The surface that the binder covers on this target, a DUF4258 domain-containing protein from unclassified Candidatus Micrarchaeota, is built mainly from strands and helices. It mixes hydrophobic side chains with many arginines and lysines.

The target sequence is: MSVELTNFVKILKSKERKIAYTKHAPKRAETRSMSLGIFESDIKNETPVAVVEQKCESLGERKFDVYYRQASGLYHRYVIVLNETIRLITLMRISKDLQKNLVRKR

The starting design, a 90-residue minibinder, is: SREEKVEAALRLLEQLFEEFGIPLEPIAESFSVAELFELFSSDNFDELRRALKKIVRAALPSDDDDEDDVDEAYQIGNDIFLLVKAFLEQ

A model of the two together, with the target as the first chain:
């Protein structure tokens, strides 16, 4: 388990946070035929297979790419910002190979 | 051969556009095959990075007033650059 994954899980478990959405994420879920309910279940009930922390300009906020396995060869990538809430920025489907390559090449 | 590797990198670019849901038509109208081949052959990764980010930003439907649309386009462009660079370097 990578340091970034371990740190993300610890931060998420440190307190209970409500989920928030911008206008962008529901629009992308609709156009990509993805479920916000599955995102909510993944965040609350599952452990990601990989996490990459992104640079974040805002103090007190941390931005992450998180990858959850949905099925053999199929993953979801969620871009989220953590502060007092879990804010979903965007979501997409991603193949196993793309998920591995994006995590490894960063 | 170097030429074969560059041709494979161009096929990888096409596959990445498909996986990220980026339309190919704007690129085909904006860049010749010769221009893309030269860019990928050059070993100038700064130029490659700038070109790929510009191409992806132009191809994705985005609302320039929506910061998240713009940020997503920049992130995808950078993702694609890193994957193409890694392929060319192997």
């Amino acid at each position: 388990m990578s340091v970034e994954l371990t740190n993300f899980v610890k931060i998420l478990k440190s307190k209970e946070r409500k989920i928030a959405y911008t206008k962008h994420a529901p629009k992308r879920a609709e156009t990509r035929s993805m479920s916000l309910g599955i995102f909510e279940s993944d965040i609350k009930n599952e452990t990601p297979v990989a996490v990459v922390e992104q640079k974040c300009e805002s103090l007190g906020e941390r931005k992450f790419d998180v990858y959850y396995r949905q099925a053999s060869g199929l993953y979801h990538r969620y871009v989220i910002v953590l502060n007092e809430t879990i804010r979903l920025i965007t979501l997409m489907r991603i193949s196993k190979d793309l998920q591995k390559n994006l995590v490894r090449k960063r | 051969s170097r030429e074969e590797k560059v041709e494979a990198a161009l096929r990888l670019l096409e596959q990445l556009f498909e996986e990220f849901g980026i339309p190919l038509e704007p690129i085909a109208e904006s860049f010749s095959v010769a221009e893309l081949f030269e860019l990928f052959s050059s070993d100038n990764f700064d130029e490659l990075r700038r070109a790929l980010k510009k191409i992806v930003r132009a191809a994705l439907p985005s609302d320039d007033d929506d910061e998240d649309d713009v940020d997503e386009a920049y992130q995808i462009g950078n993702d694609i650059f890193l994957l193409v660079k890694a392929f060319l370097e192997q």

All structures and outcomes here are computed predictions, and none has been confirmed by experiment. Each variant edits the working design, meaning the best binder so far.

The first edit, F20L, falls in the binder's helix 1, where phenylalanine rests against target M92 and L98. Predicted affinity decreases. The variant cannot be placed reliably on the target, so its contacts are unknown, but a shorter, branched leucine may fit this hydrophobic patch less well.

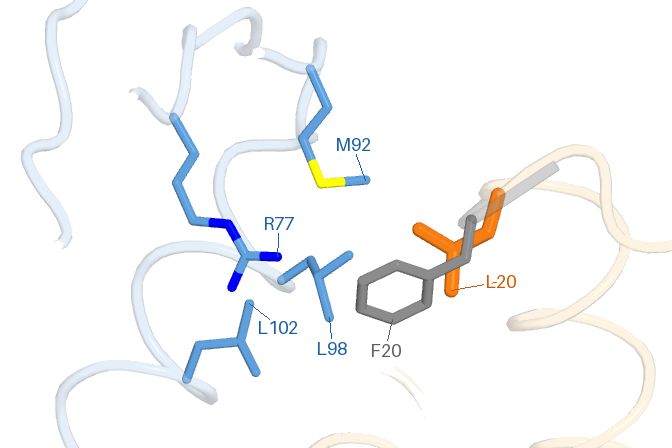
F20L beside target M92, L98 and L102, with the old side chain gray, the new one orange and target residues blue. Each close-up shows one of several predicted models, with close polar atoms joined by dashes; some don't hold up in repeat predictions, and the text doesn't count them.

I76L changes a helix 5 isoleucine that only grazes target R77. This variant is predicted to bind more weakly, and its placement is uncertain. The two side chains are isomers, so the position of the branch probably matters for packing.

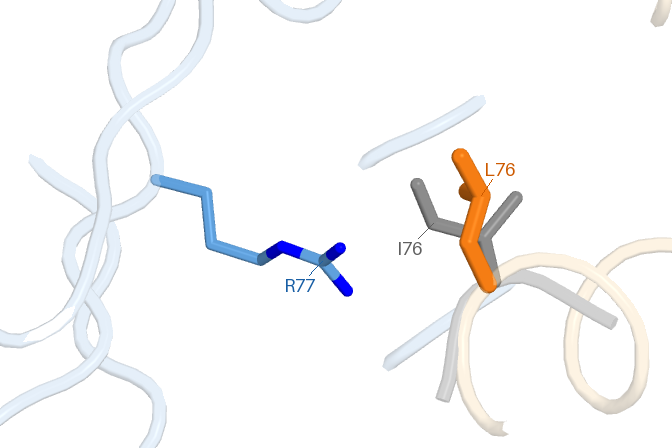
I76L beside target R77.

S42E puts a negative charge on a binder loop, replacing a serine with no lasting target contact. The result is a poorer predicted binder with no dependable binding mode. The contacts do not explain why.

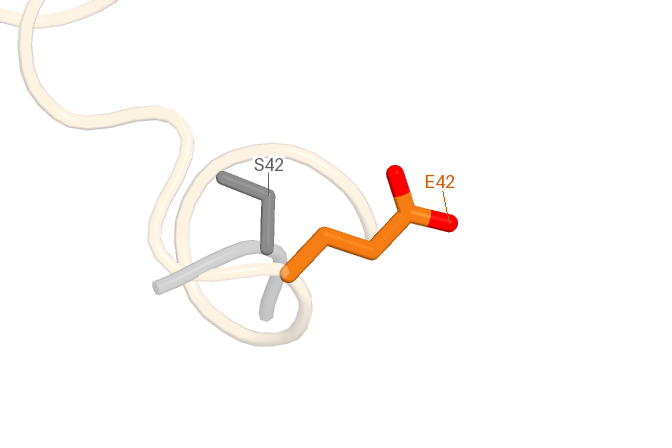
A close-up of S42E.

In helix 1, E19S shortens a glutamate that hydrogen bonds to target S95 and lies against target L98. Predicted affinity decreases, and no clear complex emerges. Serine can form hydrogen bonds, but it probably lacks the reach to make this one.

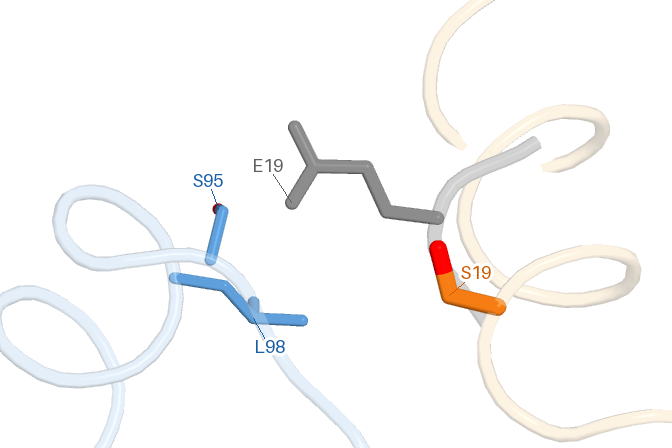
E19S with target S95 and L98.

D69Q neutralizes a helix 5 aspartate that touches and hydrogen bonds to target H24 and forms a salt bridge with target R28. Predicted affinity is essentially unchanged, and the edit is not kept. Glutamine merely brushes R28, and binder E72 loses its hydrogen bond to target T90. However, binder D68 now pairs with R28, while binder D71 pairs with target R87 and meets target I89. The neighboring acids appear to compensate.

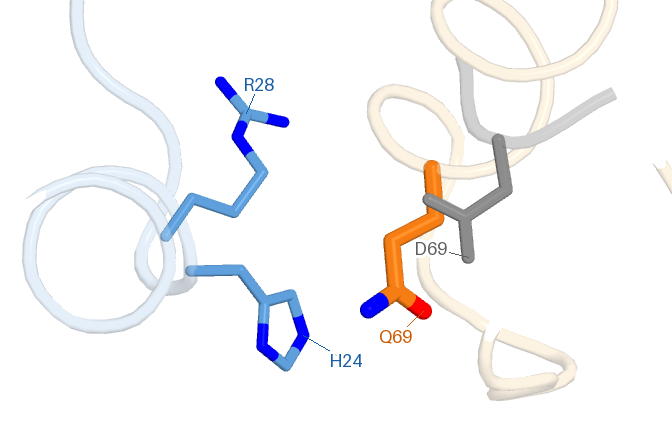
D69Q with target H24 and R28.

D79E lengthens a helix 5 aspartate that makes a salt bridge with target R77 and sits against target L102. The variant is predicted to bind much more weakly and has no reliable placement. Because the charge is preserved, the loss suggests that the carboxylate must sit at a particular distance from the helix.

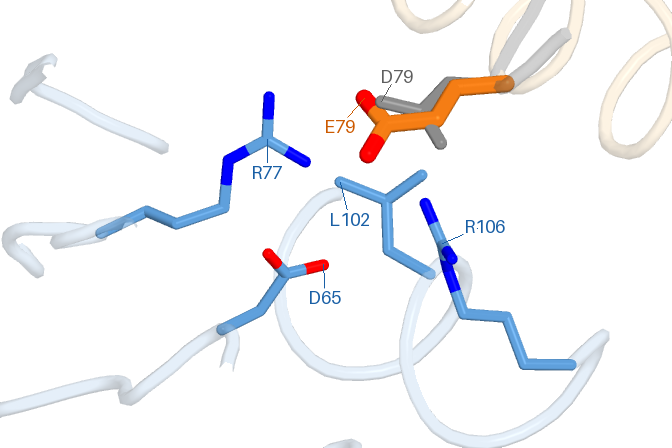
D79E with target D65, R77, L102 and R106.

E19L offers a hydrophobic replacement for the glutamate that contacts target S95 and L98. Predicted affinity decreases sharply, leaving the binding mode unresolved. Leucine could in principle suit L98, but its side chain cannot hydrogen bond to S95. Together with E19S, this suggests a need for both reach and a polar tip.

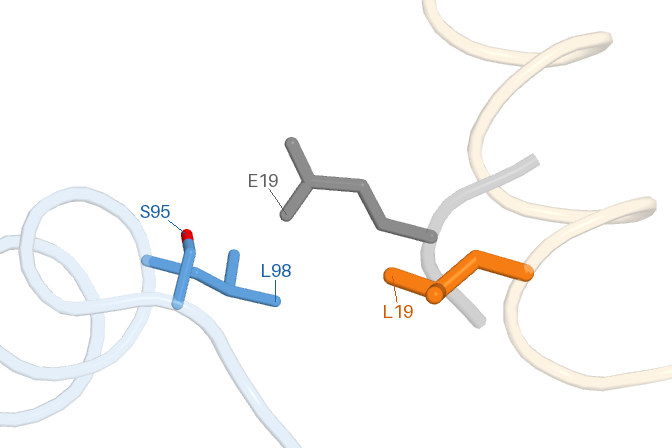
E19L with target S95 and L98.

D79W places a large aromatic ring where aspartate meets target R77 and L102. This is a far poorer predicted binder, without a trustworthy complex. Tryptophan cannot form the salt bridge, and its bulk may also crowd the site.

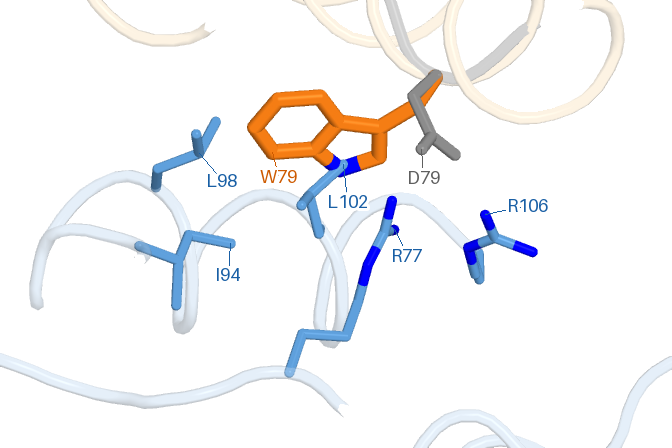
D79W among target R77, I94, L98 and L102.

D79S exchanges the same aspartate, the partner of target R77, for a small polar residue. Predicted affinity decreases greatly, and the placement is again uncertain. Crowding is unlikely with serine, which points to the missing carboxylate.

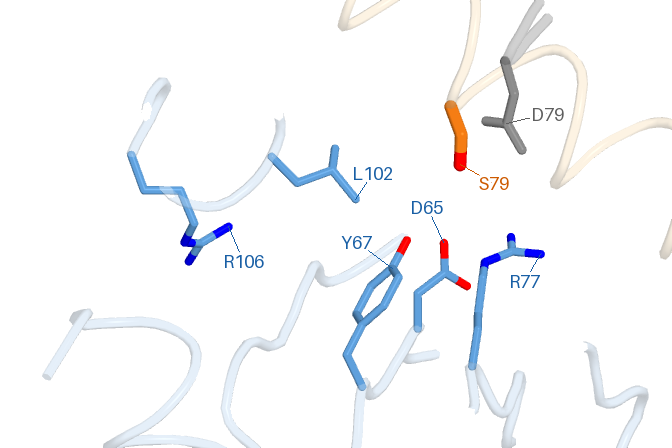
D79S with target D65, Y67, R77 and L102.

One helical turn away, Q75T replaces a glutamine that hydrogen bonds to target D65. The variant is predicted to bind more tightly and becomes the working design. Threonine hydrogen bonds to target K63 and nestles against target V79, so its hydroxyl and methyl groups seem to suit this mixed patch of strand. Contacts gained elsewhere may also help: the backbone of binder P61 hydrogen bonds to target R28, binder D63 meets target K23, and binder D69 hydrogen bonds to target T22.

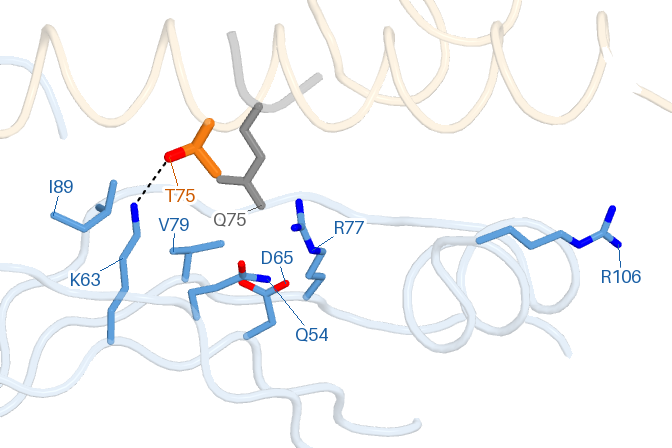
Q75T with target K63, D65 and V79.

With T75 in place, D79S is tried again, removing the aspartate that still engages target R77 and L102. The variant is predicted to bind far more weakly, with no settled position on the target. The contacts gained with threonine apparently cannot substitute for this salt bridge.

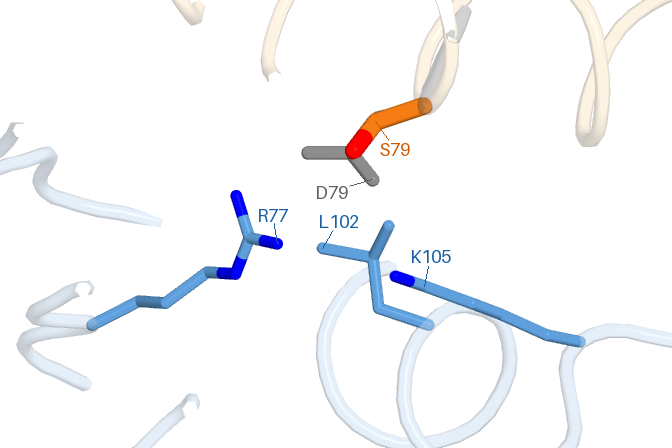
D79S with target R77, L102 and K105.

F20M replaces the helix 1 phenylalanine, which in the working design touches target M92, I94, L98 and L102. Predicted affinity increases greatly, and the edit is carried forward alongside Q75T. Methionine keeps M92, L98 and L102 and adds no partner, so the contacts alone do not explain the gain. Its flexible, unbranched chain may follow this surface better than either a rigid ring or a branched leucine.

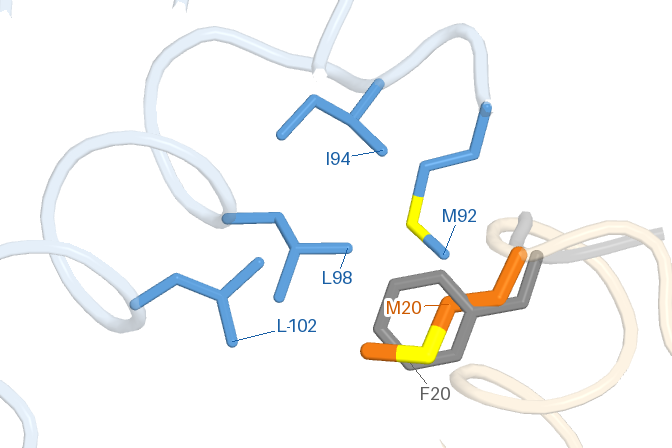
F20M among target M92, I94, L98 and L102.

L82V trims a helix 5 leucine that makes only glancing contact with target K105. The variant is a poorer predicted binder, even though valine lies more fully against K105. Valine's lower tendency to form helices may outweigh the added contact.

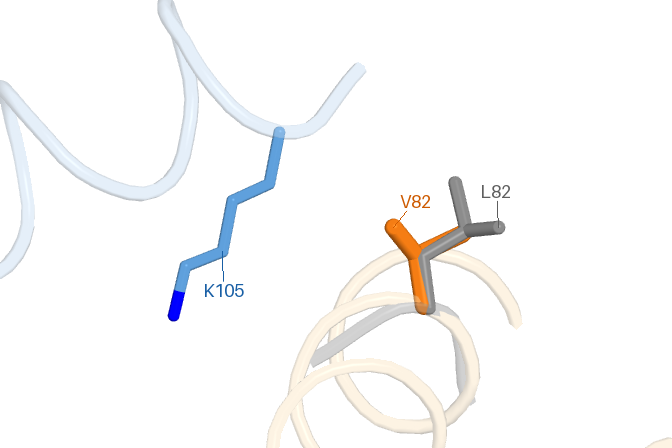
L82V beside target K105.

L10Q makes a helix 1 position polar, replacing a leucine with no persistent target contact. Predicted affinity decreases steeply. Glutamine does not engage the target either, but binder M20 loses target M92 and L102, and binder E72 loses target I89 while gaining a hydrogen bond to target H24. The leucine may support the internal packing that holds helix 1 in position.

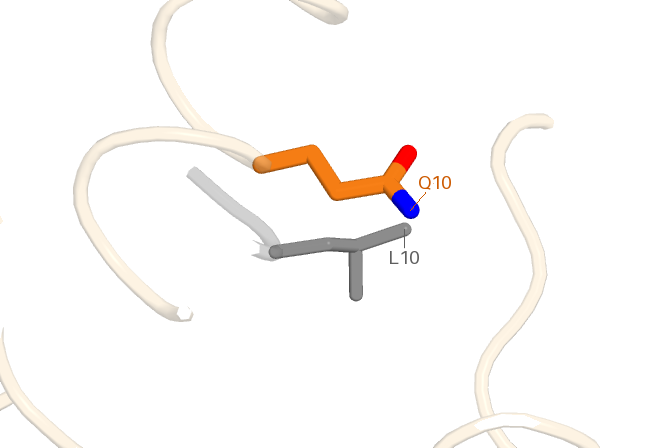
A close-up of L10Q.

A86G removes the methyl group from a helix 5 alanine that has no regular target partner in the working design. This gives a much poorer predicted binder. Glycine gains no contact, and binder E72 parts from target I89. Its greater backbone freedom plausibly loosens the helix that carries much of the interface.

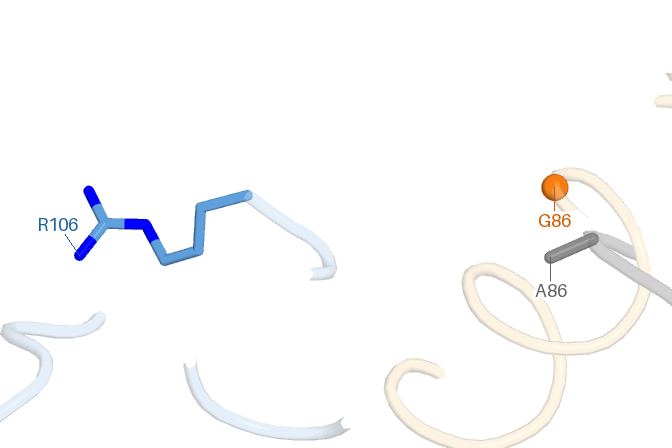
A86G near target R106.

D79K reverses the charge of the aspartate, which now forms salt bridges with both target R77 and K105 and still touches target L102. The variant is predicted to bind much more weakly and cannot be positioned with confidence. Lysine gives up both charge pairs and is probably repelled by the former partners.

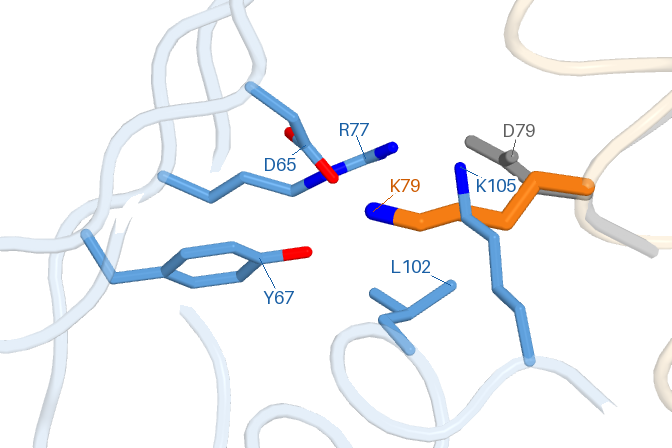
D79K with target R77, L102 and K105.

P61V alters a binder loop proline whose backbone hydrogen bonds to target R28. Predicted affinity decreases by a wide margin. Valine holds no consistent target contact, although binder D68 now meets target T22. Proline's ring likely shapes the loop so that its backbone faces R28, which would explain how a side-chain edit can cost a backbone bond.

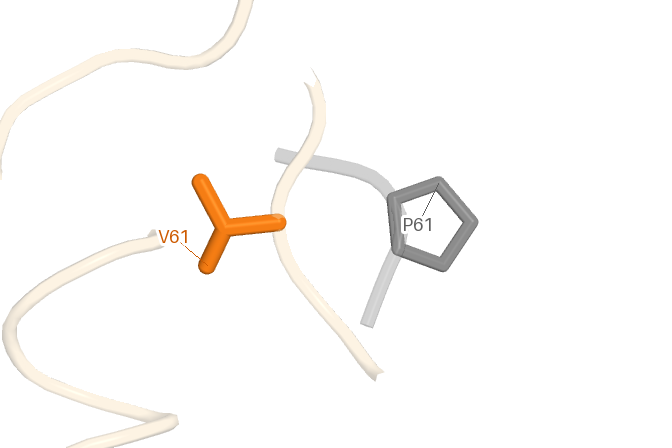
A close-up of P61V.

D71S replaces a helix 5 aspartate that forms a salt bridge with target K63 and leans on target I89. The variant is predicted to bind more weakly. Serine only skims those two residues, so the loss probably reflects both the missing charge and the shorter reach.

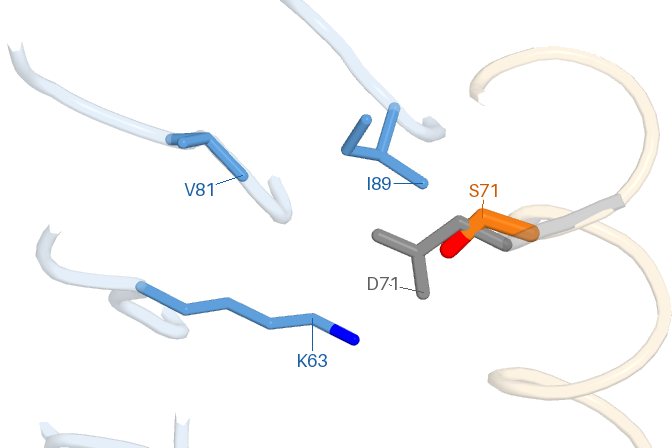
D71S with target K63, V81 and I89.

The best design overall carries F20M/Q75T and is a far better predicted binder than the start, with a confidently modelled interface. Its sequence is: SREEKVEAALRLLEQLFEEMGIPLEPIAESFSVAELFELFSSDNFDELRRALKKIVRAALPSDDDDEDDVDEAYTIGNDIFLLVKAFLEQ

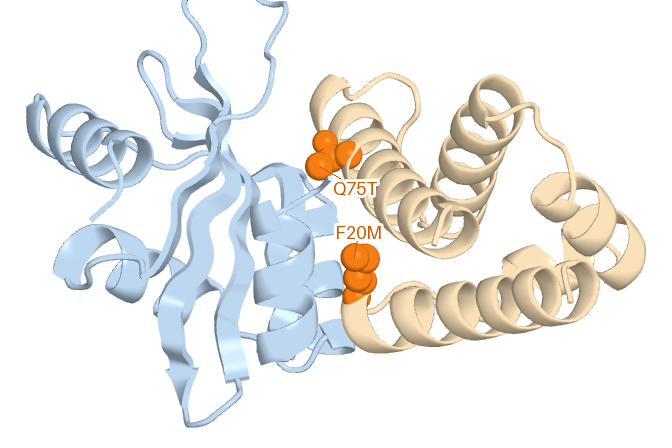
The whole final complex, with the target pale blue, the binder pale orange and the F20M/Q75T side chains as orange spheres.

The predictions favor a binder that presents well-placed acids along helix 5 to the target's basic residues. Binder position 79 calls for aspartate, facing target R77 and K105, since longer, bulkier, smaller and positive replacements all fare much worse. Binder D71 is preferred over serine beside target K63. Binder E72 pairs with target R28 and R32, and binder D68 with target R87, though neither is tested by an edit. Position 69 tolerates glutamine in the starting design.

Alongside these charges, the predictions favor a compact threonine at binder position 75 for target K63 and V79, a flexible methionine at 20 for target M92, L98 and L102, and a long, polar glutamate at 19 for target S95. They also favor keeping binder I76, which in the final complex rests on target T90 and M92, and the binder's L10, P61, L82 and A86, which probably maintain its shape. They weigh against adding an acid at binder position 42, against putting poor helix formers late in helix 5, and against assuming that similar side chains are interchangeable on this surface.